The target was the UPF0102 protein COMX_03425 from Commensalibacter.

Target sequence: MKNSNQKLGMFAYHKGLSAENIVANYLIKQQWNILHKRFHNPYGEIDLIAKKENLLLFVEVKARKKMNDALAAISLHQQKRLLKAASYYLEYHYPEIENVRFDLIAIDQLGQIEHFENIILTEN

Starting nanobody, numbered sequentially along the chain: QLQLVESGGGLVQAGGSMRLSCAASGTFVILFIGWHRQAPGKQRELVAKIIFFDLIYDDSVKGRFTISRDNTKNTVYLQMNSLKVEDTAVYYCAALVHDPTITRYWGQGTQVTVSS

Modelled complex:
């Protein structure tokens, strides 16, 4: 069988760029206001924080070689970490905000973006 | 619709104790729930909250306040000991809820006044 195509030149382009910066530009084009990149606090890190109208968005960014590598669901452990870090941000920066969303944005080596909205899952 | 109802506030002398209750009604998935307070002329600030099984306290209340939850009554408590005049504030119950988006709900607040 012939190998599927892996093209070295396409991979090299995206290795030189921050996935968070590419995703931030995607969100800006979608009219989001970027508030923070790689926000750190005692409970964890949030890759991007953005706001549009009365909605505060917390984004996990995934860079990958292939789309299949990025289809793994965000683990329960990562969900809890993200929720704790976001809770800290909410309390100290936007205590009055009513609407919150958590998204996963994947970017592959071709620069293609896949945007998964509302990724926090309930156990029930 | 989630409703959060606070109770237990009032007047207490410095050094005293008070327990606040927050009853949550409705069948919702609560992601985190806790207490905030707003003193006159100040912004609302976190006091304590429960995220899953973790308890988180603002540094100003650590060792004096204890948050707990009774899942059978769907009620969250804030036990406040060694109260100080600077603890005077309106105390709000707050929850972040999944339904089907993630929404923050606030109670109406209960006044706590600590007199010297």
């Amino acid at each position: 069988m012939k190998n599927s195509n892996q093209k070295l030149g396409m991979f090299a382009y995206h290795k030189g760029l921050s996935a968070e910066n590419i995703v931030a530009n995607y969100l800006i084009k979608q009219q989001w206001n970027i508030l923070h990149k790689r926000f750190h606090n005692p409970y964890g890190e949030i890759d991007l924080i953005a706001k549009k109208e009365n909605l505060l968005l917390f984004v996990e960014v995934k860079a990958r070689k292939k789309m299949n590598d990025a289809l793994a669901a965000i683990s329960l452990h990562q969900q809890k970490r993200l929720l704790k870090a976001a809770s800290y941000y909410l309390e100290y920066h936007y205590p009055e905000i009513e609407n919150v969303r958590f998204d996963l944005i994947a970017i592959d080596q071709l620069g293609q973006i896949e945007h998964f909205e509302n990724i926090i899952l309930t156990e029930n | 619709q989630l409703q959060l109802v606070e109770s237990g506030g009032g007047l207490v002398q410095a050094g005293g104790s008070m327990r606040l209750s927050c009853a949550a009604s409705g069948t919702f998935v609560i992601l985190f729930i806790g207490w905030h307070r707003q003193a006159p002329g100040k912004q609302r600030e976190l006091v304590a909250k429960i995220i899953f099984f973790d308890l988180i306290y603002d540094d100003s209340v650590k060792g004096r306040f204890t948050i707990s939850r009774d899942n059978t009554k769907n009620t969250v408590y804030l036990q406040m000991n060694s109260l100080k005049v600077e603890d005077t504030a309106v105390y709000y119950c707050a929850a972040l809820v999944h339904d089907p988006t993630i929404t923050r709900y606030w109670g109406q607040g209960t006044q706590v006044t600590v007199s010297s």

All structures and effects on binding described here were computed predictions, not laboratory measurements.

## Mutant 1

L31W enlarged a hydrophobic side chain in the binder's CDR1, and D54Y replaced an acid in CDR2. Their former contacts were unknown, because the starting design, the first template, could not be placed reliably on the target. The substitutions left the predicted hold looser. The mutant's placement was also uncertain, so no contact explained the loss.

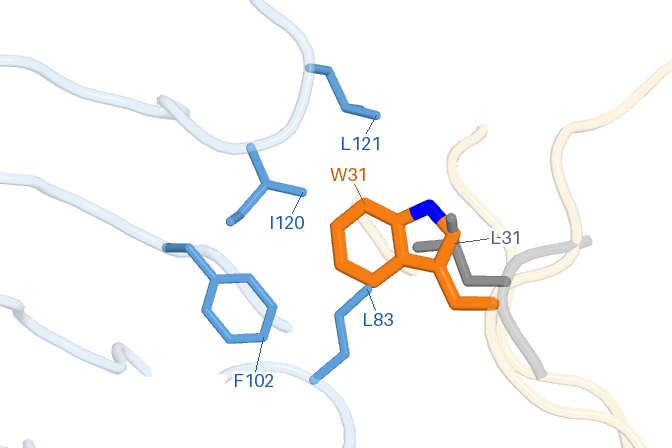
L31W near target L83, F102 and I120, with the old side chain gray, the new one orange and target residues blue. These views use one predicted model apiece and draw its polar contacts as dashes; the text follows the consensus of the predictions, so the two can differ.

## Mutant 2

H98T and R104T put small threonines at two CDR3 positions with no established partners. Binding was expected to diminish. The binder still lacked a dependable pose, and neither substitution was kept.

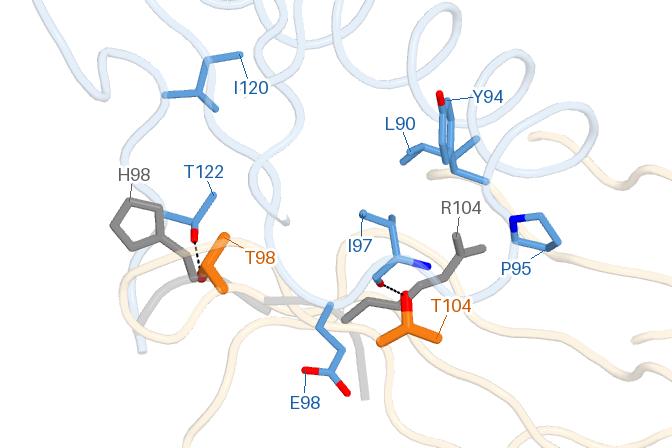
H98T and R104T near target P95, E98, I120 and T122.

## Mutant 3

L96I, H98D and I102N made CDR3, whose contacts remained undefined, more polar and acidic. For predicted binding, the combination was harmful. Losing the hydrophobic I102 may have mattered, but the structure was too uncertain to say.

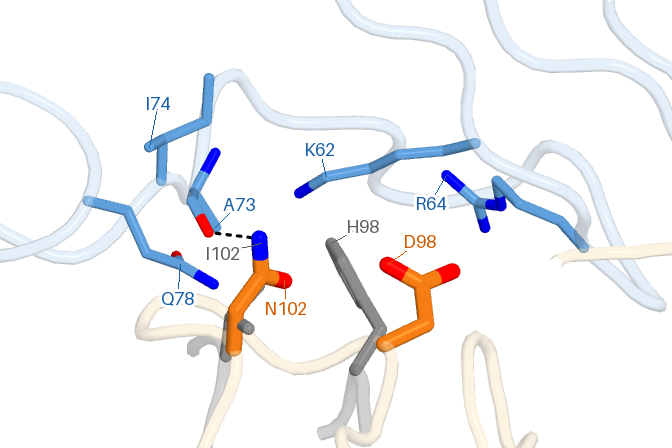
H98D and I102N near target K62, R64 and I74, with the old binder laid onto the new pose.

## Mutant 4

T103K and R104T shifted a positive charge one position along the still unplaced CDR3. The modelled grip was weaker than the template's, again without a trustworthy pose to suggest why.

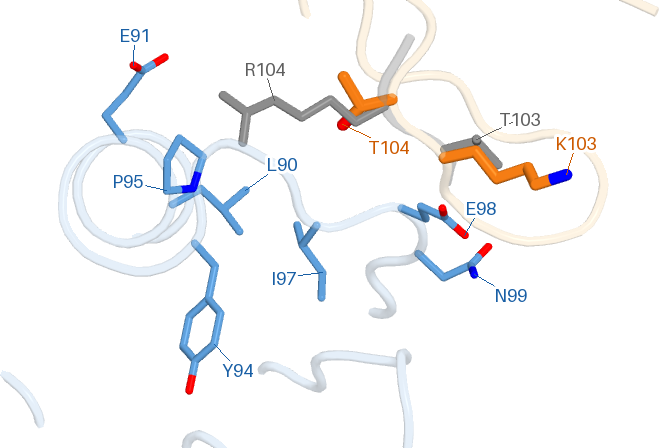
T103K and R104T near target E91, P95, E98 and N99.

## Mutant 5

F52S removed an aromatic ring from CDR2, while D99N and T103S removed a charge and a methyl group from CDR3. None of the old residues had assignable contacts. Predicted binding improved, and this mutant became the template.

The binder now took a defined pose, with S52 against target K80 and S103 hydrogen-bonded to target N99. The binder's own N99 had no consistent partner. Less bulk at position 52, or less negative charge facing an acidic region, might have helped, but the effects could not be separated.

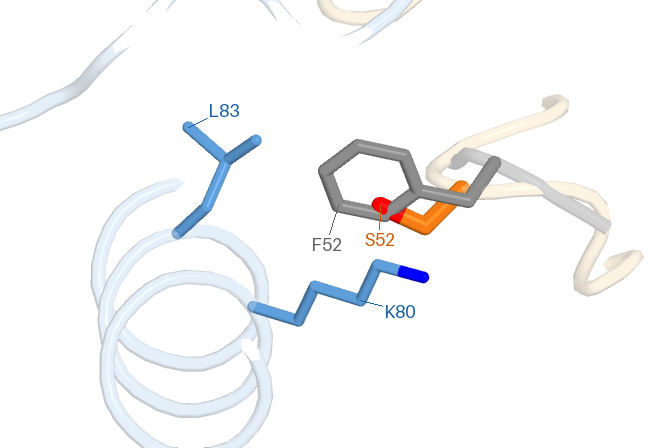
F52S near target K80 and L83.

## Mutant 6

L31I in CDR1 and I51P in CDR2 altered residues that rested on L83 and K84, respectively, in a target helix. The pair was predicted to be very harmful, and the defined pose was lost. Proline may have distorted the backbone of CDR2, or the branching of isoleucine may have fitted poorly against target L83.

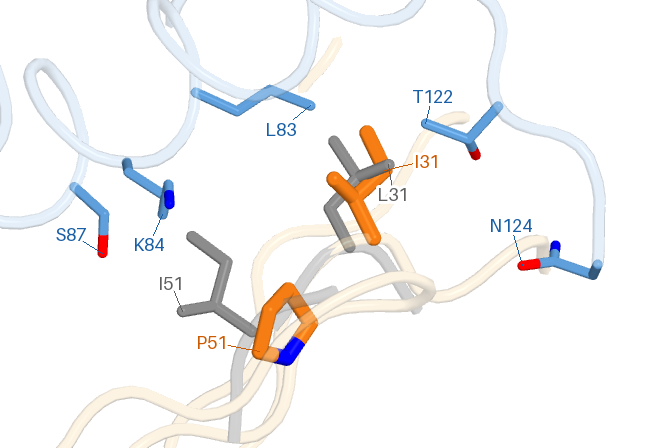
L31I and I51P near target L83, K84 and S87.

## Mutant 7

H98Q and R104E changed CDR3, where H98 lay against target T122. Binder R104 formed a salt bridge with target E91, packed against P95, hydrogen-bonded to its backbone and paired backbone to backbone with E98. The predicted hold became far looser, with no reliable placement. Charge reversal probably set glutamate against the acidic target E91, although H98Q could have contributed.

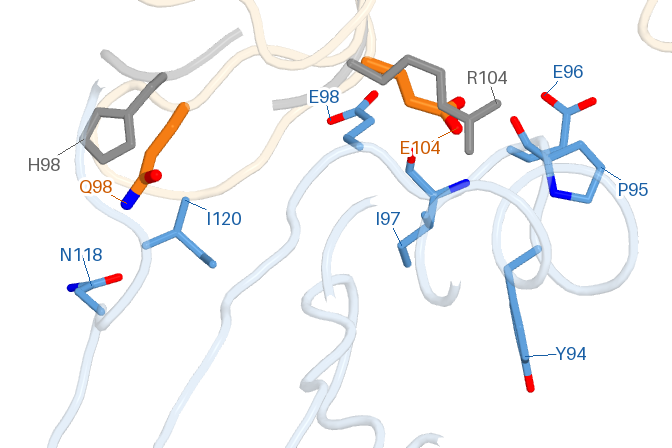
H98Q and R104E near target P95, E98 and I120, with the mutant laid onto the template's pose.

## Mutant 8

D54Y replaced the CDR2 aspartate that packed and formed a salt bridge with target K84, and S103L replaced the CDR3 serine bonded to target N99. Binding was expected to fall sharply. New contacts could not be assigned, but neither replacement could reproduce its predecessor's polar interaction, a plausible cause.

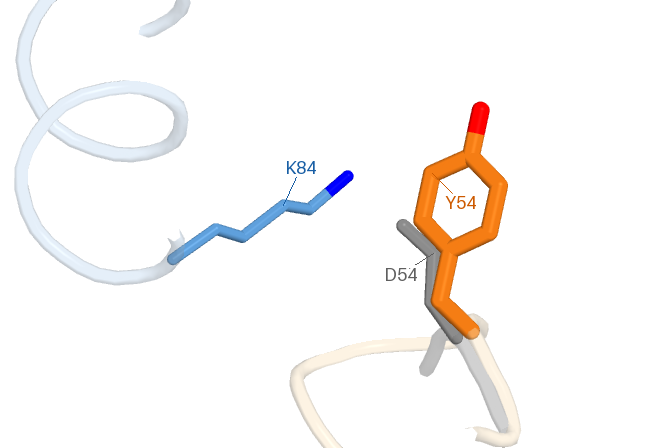
D54Y near target K84, with the mutant laid onto the template's pose.

## Mutant 9

T101E and S103K introduced opposite charges into CDR3. T101 had no persistent contact, whereas S103 hydrogen-bonded to target N99. The pair was beneficial to predicted binding and entered the template.

E101 likewise found no lasting partner, and K103 only grazed target E98 and N99. Lysine might have suited the nearby acids, but these contacts did not explain the gain.

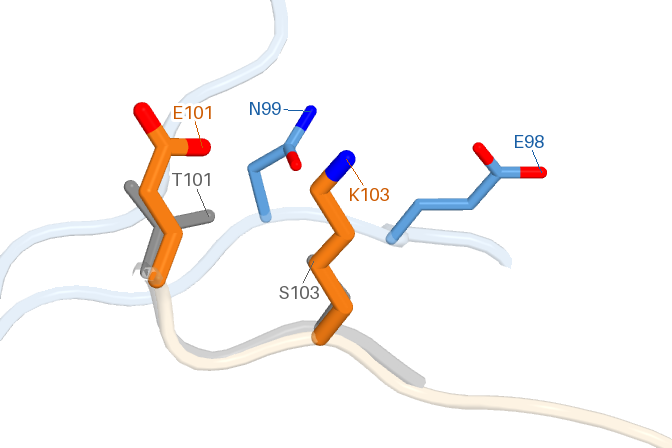
T101E and S103K near target E98 and N99.

## Mutant 10

S52A trimmed a CDR2 residue that only brushed target K80, and R104T replaced the CDR3 arginine engaging target E91, P95 and E98. The modelled hold loosened greatly, and the pose became uncertain. R104T seemed the likelier cause, since threonine cannot form a salt bridge, but it was not tested alone.

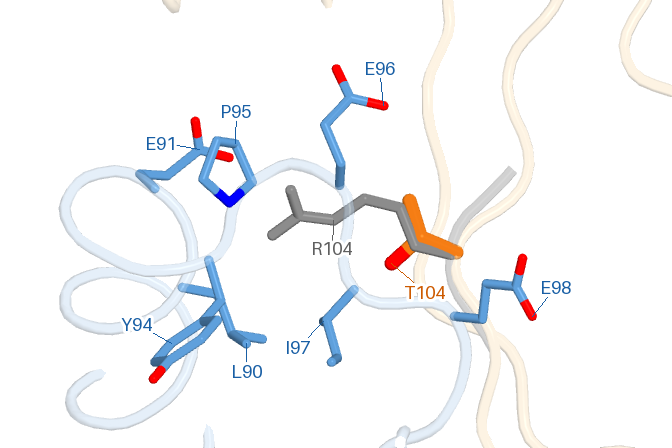
R104T near target E91, P95 and E98.

## Mutant 11

F32H, I51W and R104M changed one residue in each CDR. F32 had packed against target S87 and I51 against K84, while R104 had paired with E91. Greatly diminished binding was predicted, and no dependable pose remained. Methionine kept much of arginine's length without its charge, though a more polar ring at 32 or added bulk at 51 could also have mattered.

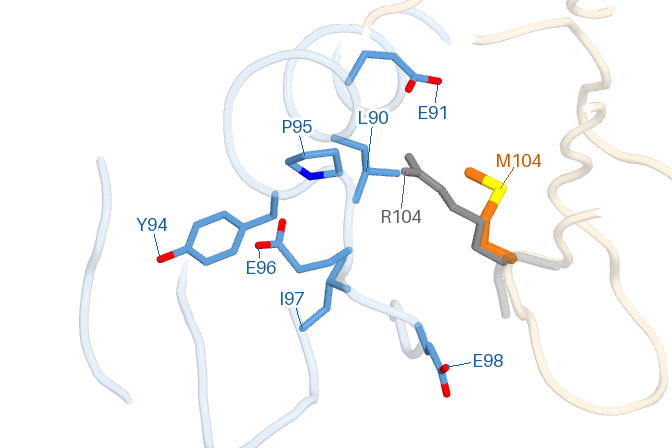
R104M near target E91, P95 and E98, with the mutant laid onto the template's pose.

## Mutant 12

K49N in CDR2 and R104M in CDR3 replaced two residues that formed salt bridges with target E91. K49 also hydrogen-bonded to target S87. The computed effect was severely harmful, and the binder could no longer be placed with confidence, plausibly because E91 had lost both positive partners.

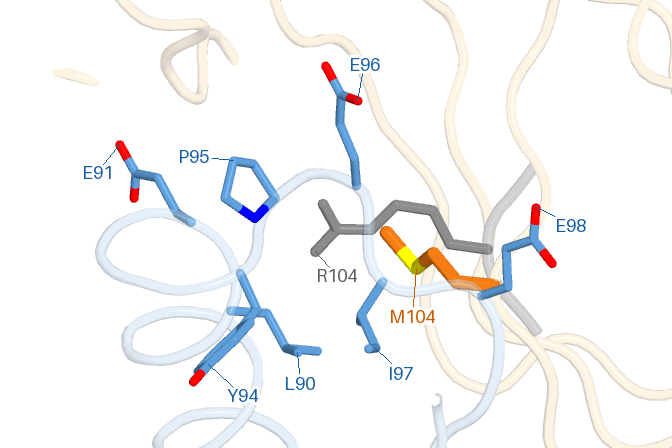
R104M near target L90, E91 and P95.

## Mutant 13

I51K and I56Y replaced CDR2 isoleucines lying against target K84 and Y43, respectively. The predicted grip was much weaker, and the new contacts were unresolved. Lysine at 51 may have repelled target K84, although a poor fit of tyrosine at 56 could not be excluded.

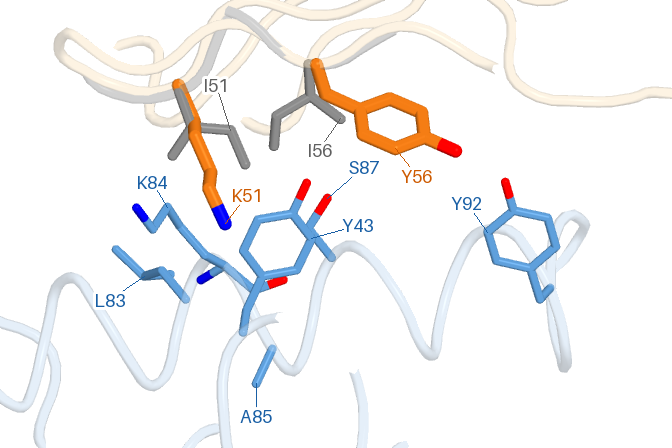
I51K and I56Y near target Y43 and K84, with the mutant laid onto the template's pose.

## Mutant 14

V29Y and K49Y placed tyrosines in CDR1 and CDR2. V29 had touched target T122 and N124, while K49 had a hydrogen bond to target S87 and a salt bridge with E91. Binding was expected to improve greatly, and both substitutions joined the template.

Y29 retained the contact with target T122. Y49 kept the bond to S87, packed against S87 and E91, and added a hydrogen bond to the backbone of target Y88. Elsewhere, binder F32 reached target E91, and the framework gained a salt bridge from R44 to target E96 and packing of L46 against target Y92, although binder H36 released E91. The ring at 49 probably covered the helix better than lysine while still offering hydrogen bonds, but its share could not be separated from that of V29Y.

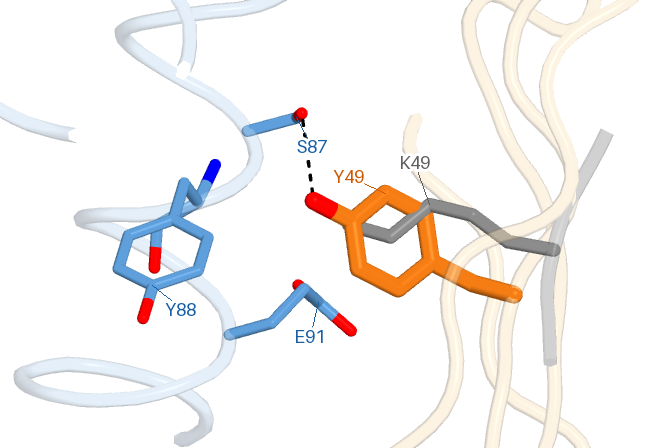
K49Y near target S87, Y88 and E91.

## Mutant 15

I51W and I56F enlarged the CDR2 residues on target L83 and K84 and on Y43, respectively. R104K altered the CDR3 partner of target E91, P95 and E98. Together they were detrimental to predicted binding and were not kept.

W51 added packing and a hydrogen bond with target S87, F56 reached target Y88, and K104 preserved the salt bridge and hydrogen bonds. Binder Y29 and H36 also gained bonds. However, Y49 lost its bond to target S87, F32 its packing on L90, and R44 its salt bridge with E96. The larger rings may have gained their contacts by displacing more useful ones.

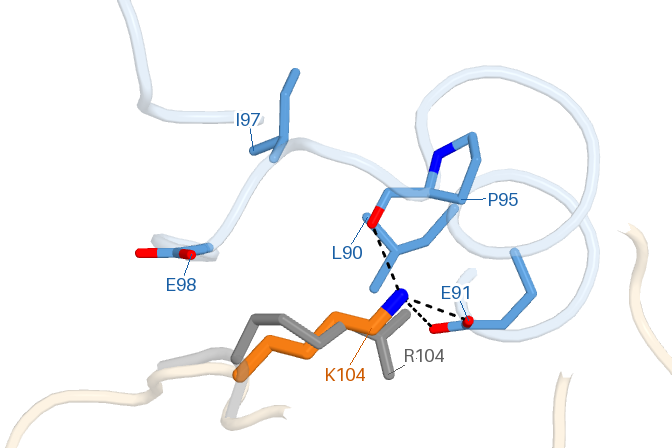
R104K near target E91, P95 and E98.

## Mutant 16

Y49E, I51V and D54L altered CDR2 along the target helix, where Y49 engaged S87, Y88 and E91, I51 covered L83 and K84, and D54 paired with K84. The predicted hold was far looser than the template's.

E49 still bonded to target S87 but brought a like charge close to E91. V51 touched target L83, K84 and S87, and L54 packed against Y43 and K84 without a salt bridge. Binder F32 traded target L90 and E91 for L83, while H36 regained its bond to E91. Repulsion and the lost charge pair probably outweighed these gains.

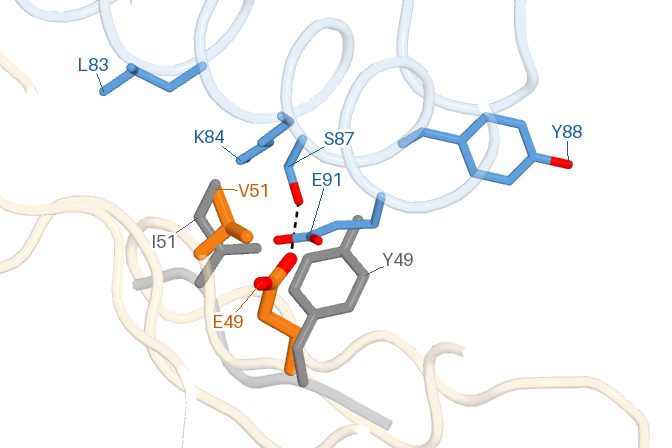
Y49E and I51V near target K84, S87, Y88 and E91.

## The best design and the target's preferences

Mutant 14 was the best overall, with far better predicted binding than the start. Relative to that sequence, it carried V29Y, K49Y, F52S, D99N, T101E and T103K.

Final sequence: QLQLVESGGGLVQAGGSMRLSCAASGTFYILFIGWHRQAPGKQRELVAYIISFDLIYDDSVKGRFTISRDNTKNTVYLQMNSLKVEDTAVYYCAALVHNPEIKRYWGQGTQVTVSS

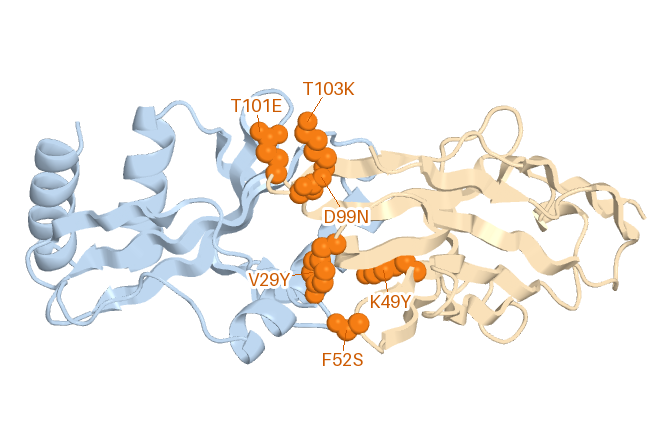
The final complex, with the target pale blue, the binder pale orange and side chains that differ from the start as orange spheres.

The predictions favored a binder that covered the target helix from L83 to Y92 with hydrophobic L31, F32, L46 and I51, a hydrogen-bonding tyrosine at 49 and an acid at 54 facing target K84. Beside these, binder I56 met target Y43, and Y29 and H98 met target T122. In CDR3, hydrophobic I102 and positive R104 paired through their backbones with target V100 and E98, while arginines 104 and 44 complemented target E91 and E96.

The predictions disfavored mutants that removed the positive charge at 104 or the acid at 54, placed like charges near target E91 or K84, or put proline or tryptophan at 51. Because every mutant combined substitutions, these preferences at single positions remained inferences.